The target is the dimethylamine monooxygenase subunit DmmA-like C-terminal domain-containing protein from Saccharopolyspora.

Target sequence: MDERMAVGARTSLPEWPESVVVDPCGTRFAIIGIGEAAAVITRGWAEALERPARLVHAARAEEAFDALDAELRDARVGWRLMLAGPEADVLALRARAISAGAVDEEVRCQVTSRDRLVVHCAHCAAHTAAAVSPGERTTCSGCGQTLHVCSHVSRHRGAYLGFRADAEAVR

Starting minibinder: GILDVSKIKLKSGREVNLVLRVKDDGTKVAEILENGEEVALIVISKDLPGAIIFDEVKYHADDRKKITLEELNELKKKIEEILNQ

Backbone model:
């Protein structure tokens, strides 16, 4: 194992605070909660704000994409995104916002669970959701390769990177 | 010091000048000027050498002068082109 990769990978892992408050500098807010555990958090944020906010709640990140896209289309700098939910859903929504123009300070995230993660396959680009941790393995849903899940999140992809675990791959 | 000066016509039709600077502490900032007036300041993180992470954007108080996130995304891509050569 190459120790040089481990140093770079540690700086790319997200650190999730135990509690997240609304950003008092924001001029307009979108609040998105994924799953039941997020509902209490997002409701608390909405109650703490004394200004209008778009509140969206969904079971999965994908169900919130259209609402997020609509907010991003009309947003100006000063807009804030507040996310709550499982890590995989939060990373997907954050990556979508960043790809549309948001900068780091414009997105705050409260992670409610880390029981599963999404792995981006370096070989076929498919995303695989799996109940594994970094350092473990999963089977790519796209190409069927066994992937080693790296301790590295791609901010752009909103997913952990996965590389083929068997360097002597079956031909 | 100034690293780059560019004139950019955004898809919205707005025309801006981008002045990319490096500050004394190594922080890079992009000043965005429209008609000589600063409408945004984009701060690029120095925390991950070799990576371009957009950390913060400061903006004009007048809502009509604020840039949109779509315009910001265009500017982010231009900055990446400049810095990556």
């Amino acid at each position: 194992m190459d120790e040089r990769m481990a140093v770079g990978a540690r700086t790319s892992l997200p650190e999730w605070p135990e509690s997240v408050v609304v950003d008092p500098c924001g001029t307009r807010f979108a609040i998105i909660g994924i799953g039941e555990a997020a509902a209490v958090i997002t409701r608390g944020w909405a109650e703490a704000l004394e200004r209008p906010a778009r509140l969206v709640h969904a079971a999965r990140a994908e169900e919130a994409f259209d609402a997020l896209d609509a907010e991003l289309r009309d947003a100006r700098v000063g807009w804030r995104l507040m996310l709550a939910g499982p890590e995989a859903d939060v990373l997907a929504l954050r990556a979508r916002a960043i790809s549309a123009g948001a900068v780091d300070e414009e997105v705050r995230c409260q992670v409610t669970s880390r029981d599963r993660l999404v792995v981006h396959c370096a070989h076929c680009a498919a995303h695989t959701a799996a109940a594994v941790s970094p350092g473990e393995r999963t089977t790519c849903s796209g190409c069927g390769q066994t992937l080693h899940v790296c301790s590295h999140v791609s901010r752009h992809r909103g997913a952990y990177l996965g590389f083929r675990a068997d360097a002597e791959a079956v031909r | 010091g100034i690293l780059d000066v560019s004139k950019i016509k955004l898809k919205s039709g707005r025309e801006v000048n981008l002045v990319l600077r490096v500050k004394d502490d190594g922080t890079k900032v992009a000043e965005i000027l429209e008609n000589g007036e600063e409408v945004a300041l984009i701060v690029i993180s120095k925390d991950l050498p070799g990576a371009i992470i957009f950390d913060e954007v400061k903006y004009h108080a007048d809502d009509r002068k604020k840039i949109t996130l779509e315009e910001l995304n265009e500017l982010k891509k231009k900055i990446e082109e400049i810095l990556n050569q």

All structures and outcomes here are a model's predictions, plausible but untested by experiment.

Q: The starting binder has no reliable pose on the target. What does glutamate in place of its loop residue Pro49 do?

A: Predicted affinity rises, making this variant the incumbent, the design that further substitutions build on. Glu49 rests against the target's His152, which may help settle the binder.

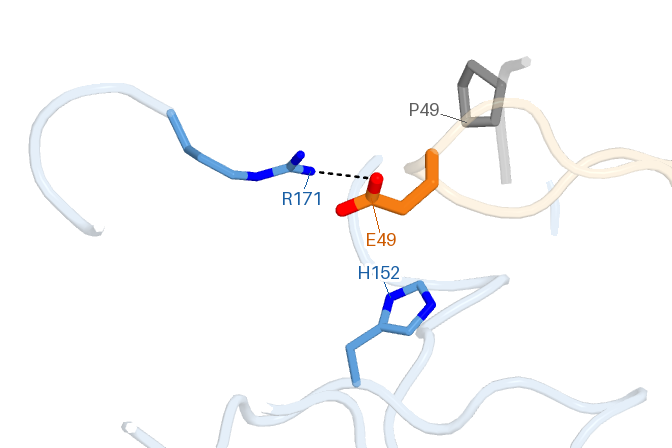
Glutamate (orange) in place of Pro49 (gray), with target His152 and Arg171 in blue and the old binder overlaid on the new pose. In every panel, a dashed line is a polar contact in that particular model; the discussion ignores those that don't recur across predictions.

Q: In the binder's helix, Lys76 hydrogen-bonds to the target backbone at Ile98 and Ala102 and touches Gly101. How does aspartate in its place fare?

A: It ranks far worse, and no dependable pose emerges. A short acid probably cannot replace lysine as a donor to backbone carbonyls.

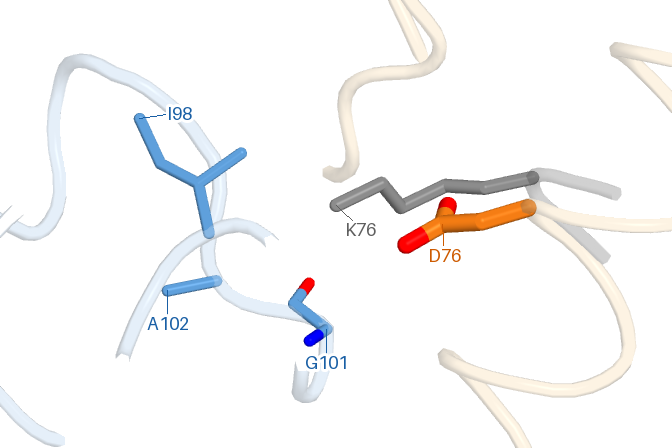
Aspartate in place of Lys76, overlaid on the earlier pose near target Ile98, Gly101 and Ala102.

Q: Binder Glu49 touches target His152, while helix residue Asn73 hydrogen-bonds to the target's Ser99 backbone and contacts Ala100 and Gly101. What about histidine in place of Glu49 with isoleucine in place of Asn73?

A: Predicted affinity falls sharply, and the binder's placement becomes uncertain. Isoleucine's side chain cannot hydrogen-bond, but either substitution could be responsible.

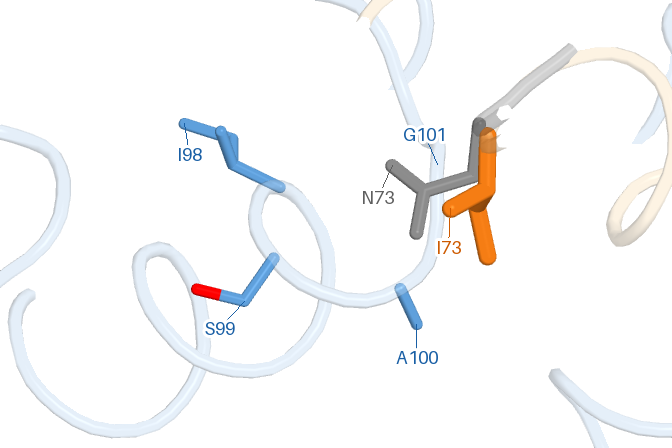
Isoleucine in place of Asn73, overlaid on the earlier pose near target Ser99, Ala100 and Gly101.

Q: In the binder's loops, Leu48 grazes target Gly8, Arg10 and Thr11, and Arg64 has no lasting partner. What follows from aspartate in place of Leu48 and glycine in place of Arg64?

A: The pair brings a predicted gain and is carried forward. Asp48 hydrogen-bonds with target Ser12 and the Arg10 backbone and touches Thr11, while Gly64 brushes target Arg76. Aspartate may suit those polar neighbours, though the credit cannot be divided.

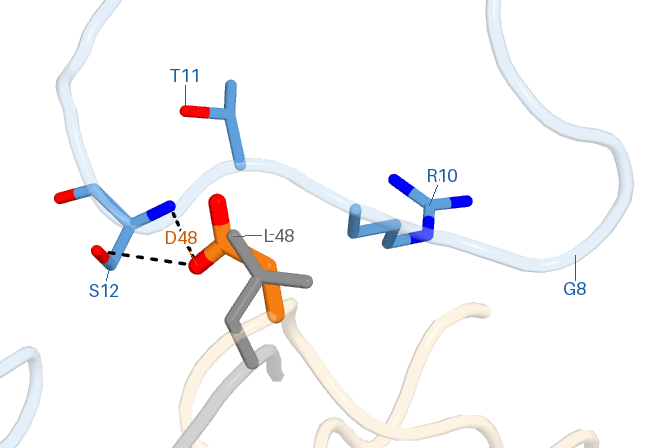
Aspartate in place of Leu48, with target Gly8, Arg10, Thr11 and Ser12.

Q: Binder strand residue Asp55 forms a salt bridge with target Arg10, lies near Asp104 and shares a backbone hydrogen bond with Glu105. What does arginine in its place do?

A: Predicted affinity is much lower. Arg55 keeps the backbone bond and forms a salt bridge with target Glu105, which apparently cannot make up for the lost pairing with Arg10.

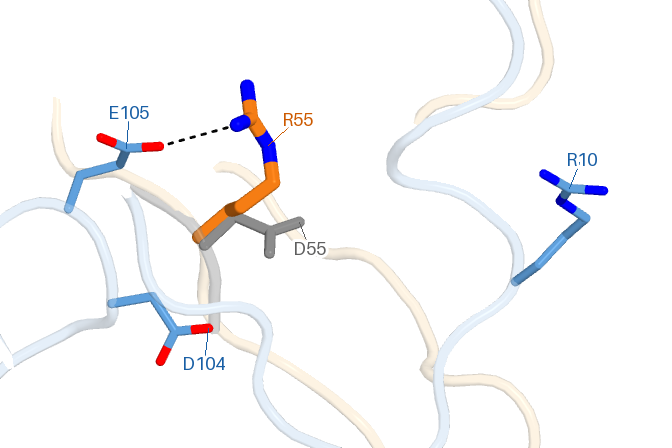
Arginine in place of Asp55, with target Arg10, Asp104 and Glu105.

Q: Binder loop residue Ile67 leans on target Val77, and their backbones hydrogen-bond. How does leucine in place of Ile67 rank?

A: It ranks far better and becomes the incumbent. Leu67 keeps just the backbone bond, and the pose shifts. Binder Asp47 now hydrogen-bonds to target His156, Glu49 moves from target His152 to His156 and Arg157, and binder Tyr59 leaves target Val77 and Gly78. The benefit may come from this repositioning.

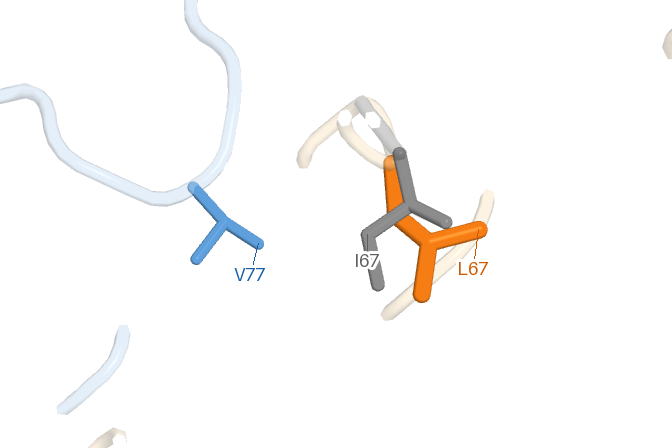
Leucine in place of Ile67, beside target Val77.

Q: On the binder's strands, Asp47 hydrogen-bonds to target His156, while Val57 contacts target Val77 and Val103 and bonds through its backbone to Glu105. What about glutamate in place of Asp47 with isoleucine in place of Val57?

A: The predicted loss is large. Glu47 forms a salt bridge with target Arg155, and Ile57 still touches both valines. Binder Glu49 loses target His156 and Arg157, a possible cause.

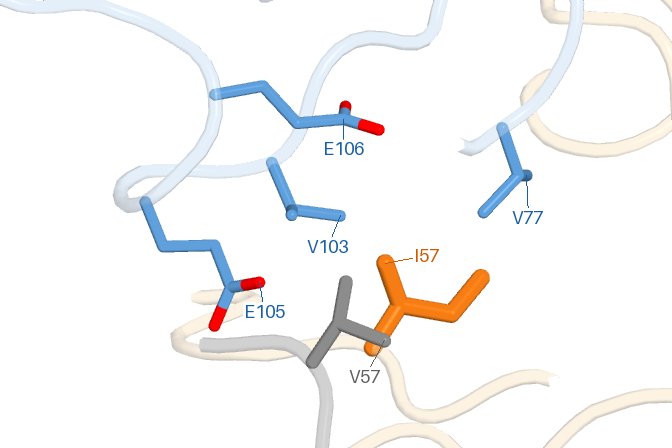
Isoleucine in place of Val57, with target Val77, Val103 and Glu105.

Q: Binder Asp55 now pairs with target Arg155, still near Asp104 and bonded to the Glu105 backbone. What happens with proline in its place?

A: Predicted affinity drops steeply. The backbone bond survives, but the salt bridge goes, and binder Asp47 and Glu49 leave target His156. The acid probably helps hold this region in position.

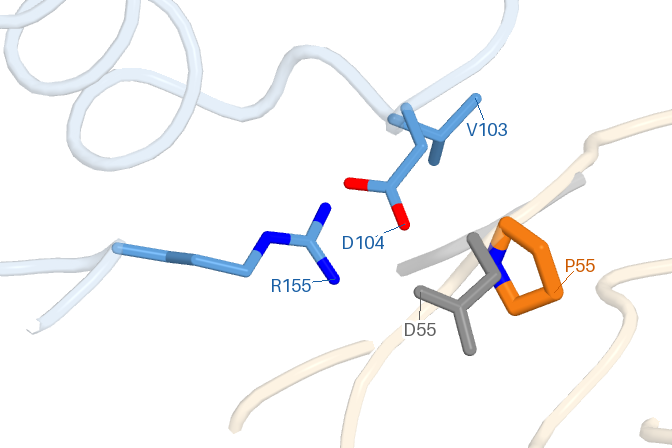
Proline in place of Asp55, with target Val103, Asp104 and Arg155.

Q: Binder strand residue Arg14 sits near target Arg76. Helix residue Leu69 bonds to the target's Ala75 backbone and nestles among Ala75, Trp79, Gly101 and Ala102. How do glutamate in place of Arg14 and alanine in place of Leu69 fare?

A: The variant ranks far worse and cannot be placed reliably. Losing leucine's nonpolar bulk may outweigh any relief of charge repulsion, though neither substitution is tested alone.

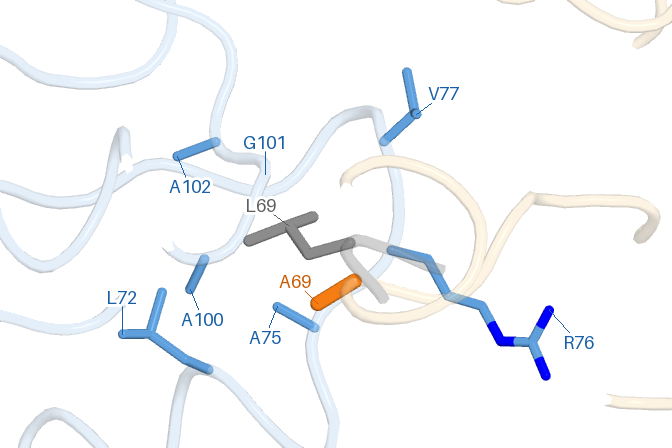
Alanine in place of Leu69, overlaid on the earlier pose near target Ala75, Gly101 and Ala102.

Q: Binder strand residue His60 touches target Val77 and Gly78, and Leu69 fills the site by target Ala75 and Trp79. What about tyrosine in place of His60 with asparagine in place of Leu69?

A: Predicted affinity is far lower, with no trustworthy pose. A polar amide may suit leucine's site poorly, but the larger tyrosine could also interfere.

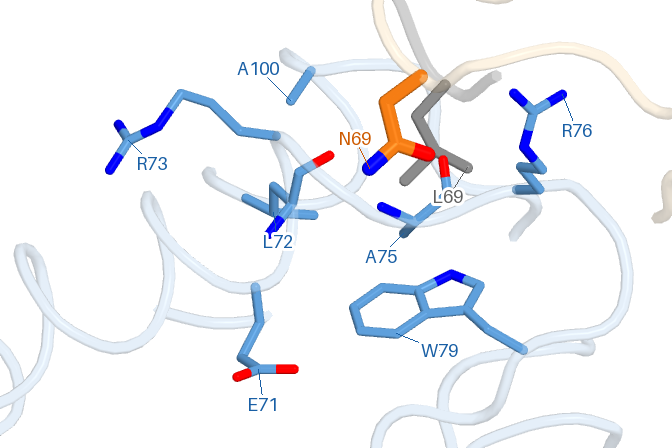
Asparagine in place of Leu69, overlaid on the earlier pose near target Leu72, Ala75 and Trp79.

Q: Binder Asn73 bonds to the target's Ser99 backbone and touches Ala100 and Gly101. What does histidine in its place do?

A: It brings a large predicted loss. His73 keeps the bond and the Ala100 contact but loses Gly101, and the pose shifts, separating binder Asp47 and Glu49 from target His156. The ring may be too bulky here.

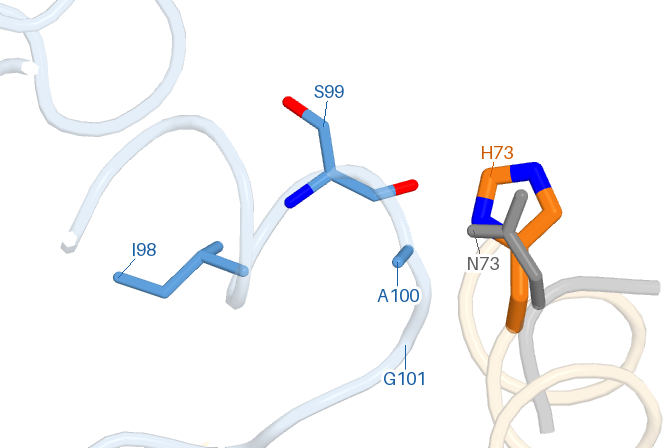
Histidine in place of Asn73, with target Ser99, Ala100 and Gly101.

Q: Binder Asp47 hydrogen-bonds to target His156. How does glutamate in its place fare alone?

A: Predicted affinity falls a long way. Glu47 pairs with target Arg155 instead, while binder Glu49 loses its packing against target His156 and Arg157. With the charge unchanged, the extra length seems to be what disturbs these contacts.

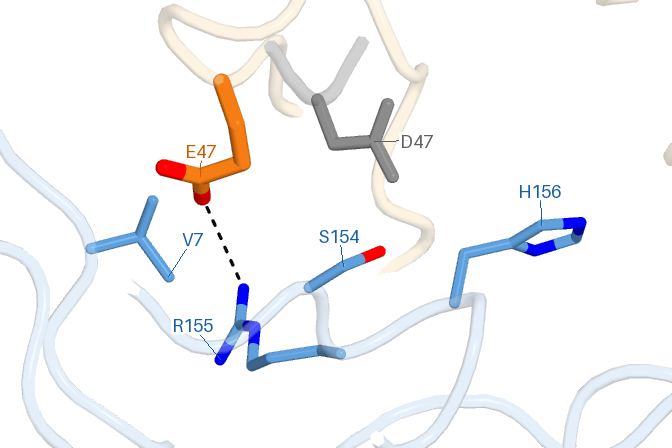
Glutamate in place of Asp47, with target Ser154, Arg155 and His156.

Q: Binder Glu49 hydrogen-bonds to target Ser154, touches His156 and forms a salt bridge with Arg157. Binder Asn73 meets target Ser99 through Gly101. What about aspartate in place of Glu49 with tyrosine in place of Asn73?

A: This ranks far worse. In a shifted pose, Asp49 bonds to target Ser12 and His152, and Tyr73 touches target Ser99 and Ala100 without a hydrogen bond. Shorter reach, added bulk or both could be responsible.

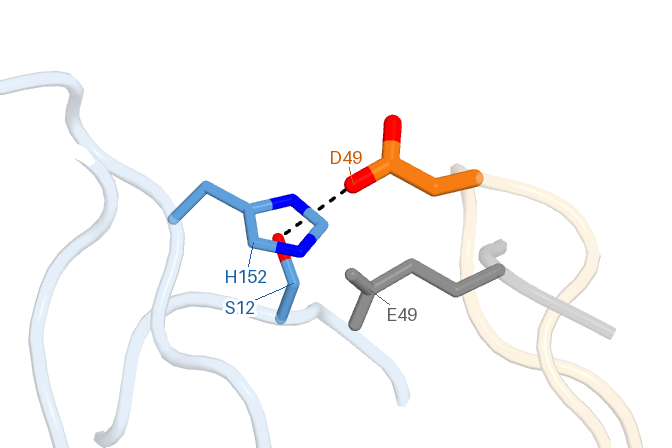
Aspartate in place of Glu49, with target Ser12 and His152 and the old binder overlaid on the new pose.

Q: Binder Asp55 pairs with target Arg155, Val57 lies against target Val77 and Val103, and both bond through their backbones to Glu105. What follows from leucine in place of Asp55 and asparagine in place of Val57?

A: Predicted affinity is much lower, and the pose is unresolved. Removing a charge and making a nonpolar contact polar could each contribute.

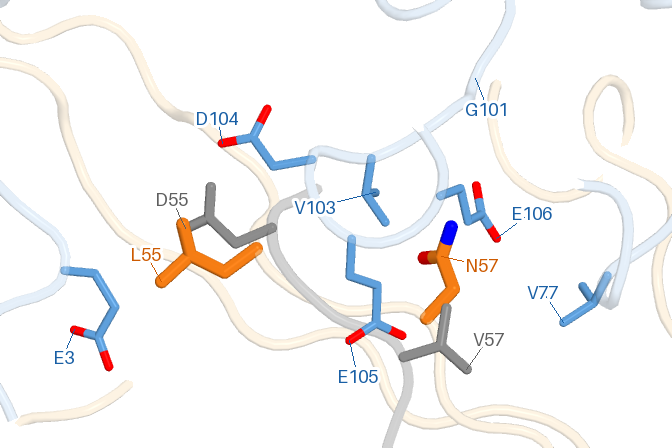
Leucine in place of Asp55 and asparagine in place of Val57, with target Val77, Val103 and Glu105.

Q: Binder Glu49 engages target Ser154, His156 and Arg157. How does isoleucine in its place rank?

A: It ranks far worse, leaving no convincing pose. The likely reason is that a hydrocarbon side chain offers neither the hydrogen bond nor the salt bridge.

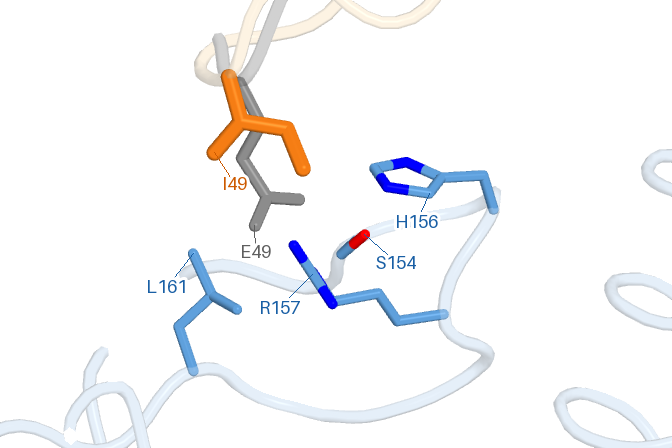
Isoleucine in place of Glu49, overlaid on the earlier pose near target Ser154, His156 and Arg157.

Q: Binder Asp55 engages target Arg155 and Glu105, and Leu67 bonds to the target's Val77 backbone. What about phenylalanine in place of Asp55 with isoleucine in place of Leu67?

A: A large predicted loss follows, with the binder's position uncertain. The variant removes the salt-bridging acid and undoes the favorable leucine substitution, so both changes may matter.

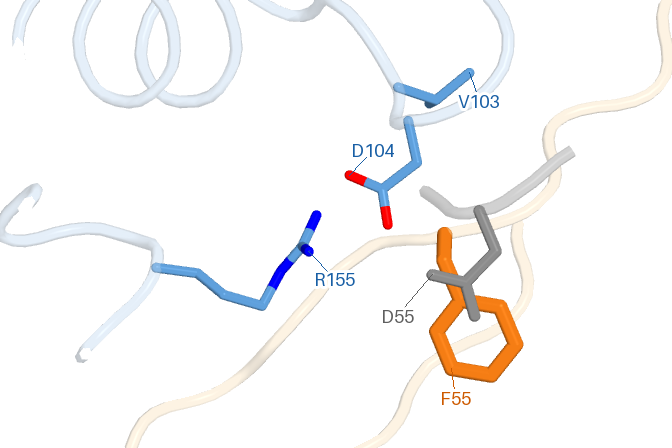
Phenylalanine in place of Asp55, with target Val103, Asp104 and Arg155.

The best design overall is the incumbent carrying Asp48, Glu49, Gly64 and Leu67. Its interface is confidently modelled, and its predicted affinity is far higher than the starting binder's.

Final sequence: GILDVSKIKLKSGREVNLVLRVKDDGTKVAEILENGEEVALIVISKDDEGAIIFDEVKYHADDGKKLTLEELNELKKKIEEILNQ

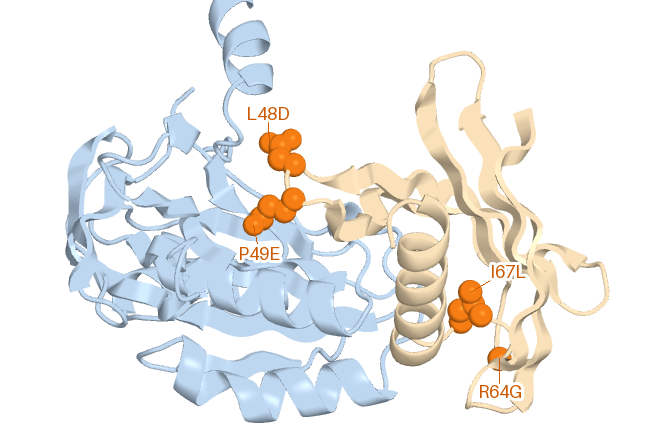
The final complex, with the target pale blue, the binder pale orange and side chains that differ from the start as orange spheres.

The predictions favor binder acids facing the target's stretch from Ser154 to Arg157: Asp47 for His156, Glu49 for Ser154 and Arg157, and Asp55 for Arg155. They prefer leucine to isoleucine at binder position 67, whose backbone bonds to target Val77. On the binder's helix, they favor the compact amide of Asn73 and the long amine of Lys76, which reach the target backbone at Ser99 and Ile98.

Nonpolar Val57 and Leu69 also look worth keeping in the binder, the first against target Val77 and Val103 and the second against target Ala75 and Trp79, although that evidence comes from paired substitutions. Binder Asp48 and Gly64 make no steady target contact in the final pose.

The predictions argue against lengthening binder Asp47, removing the acid at 49 or 55, enlarging Asn73 or putting aspartate at 76. Even a substitution that makes a new salt bridge can lower predicted affinity when existing contacts are lost along the way.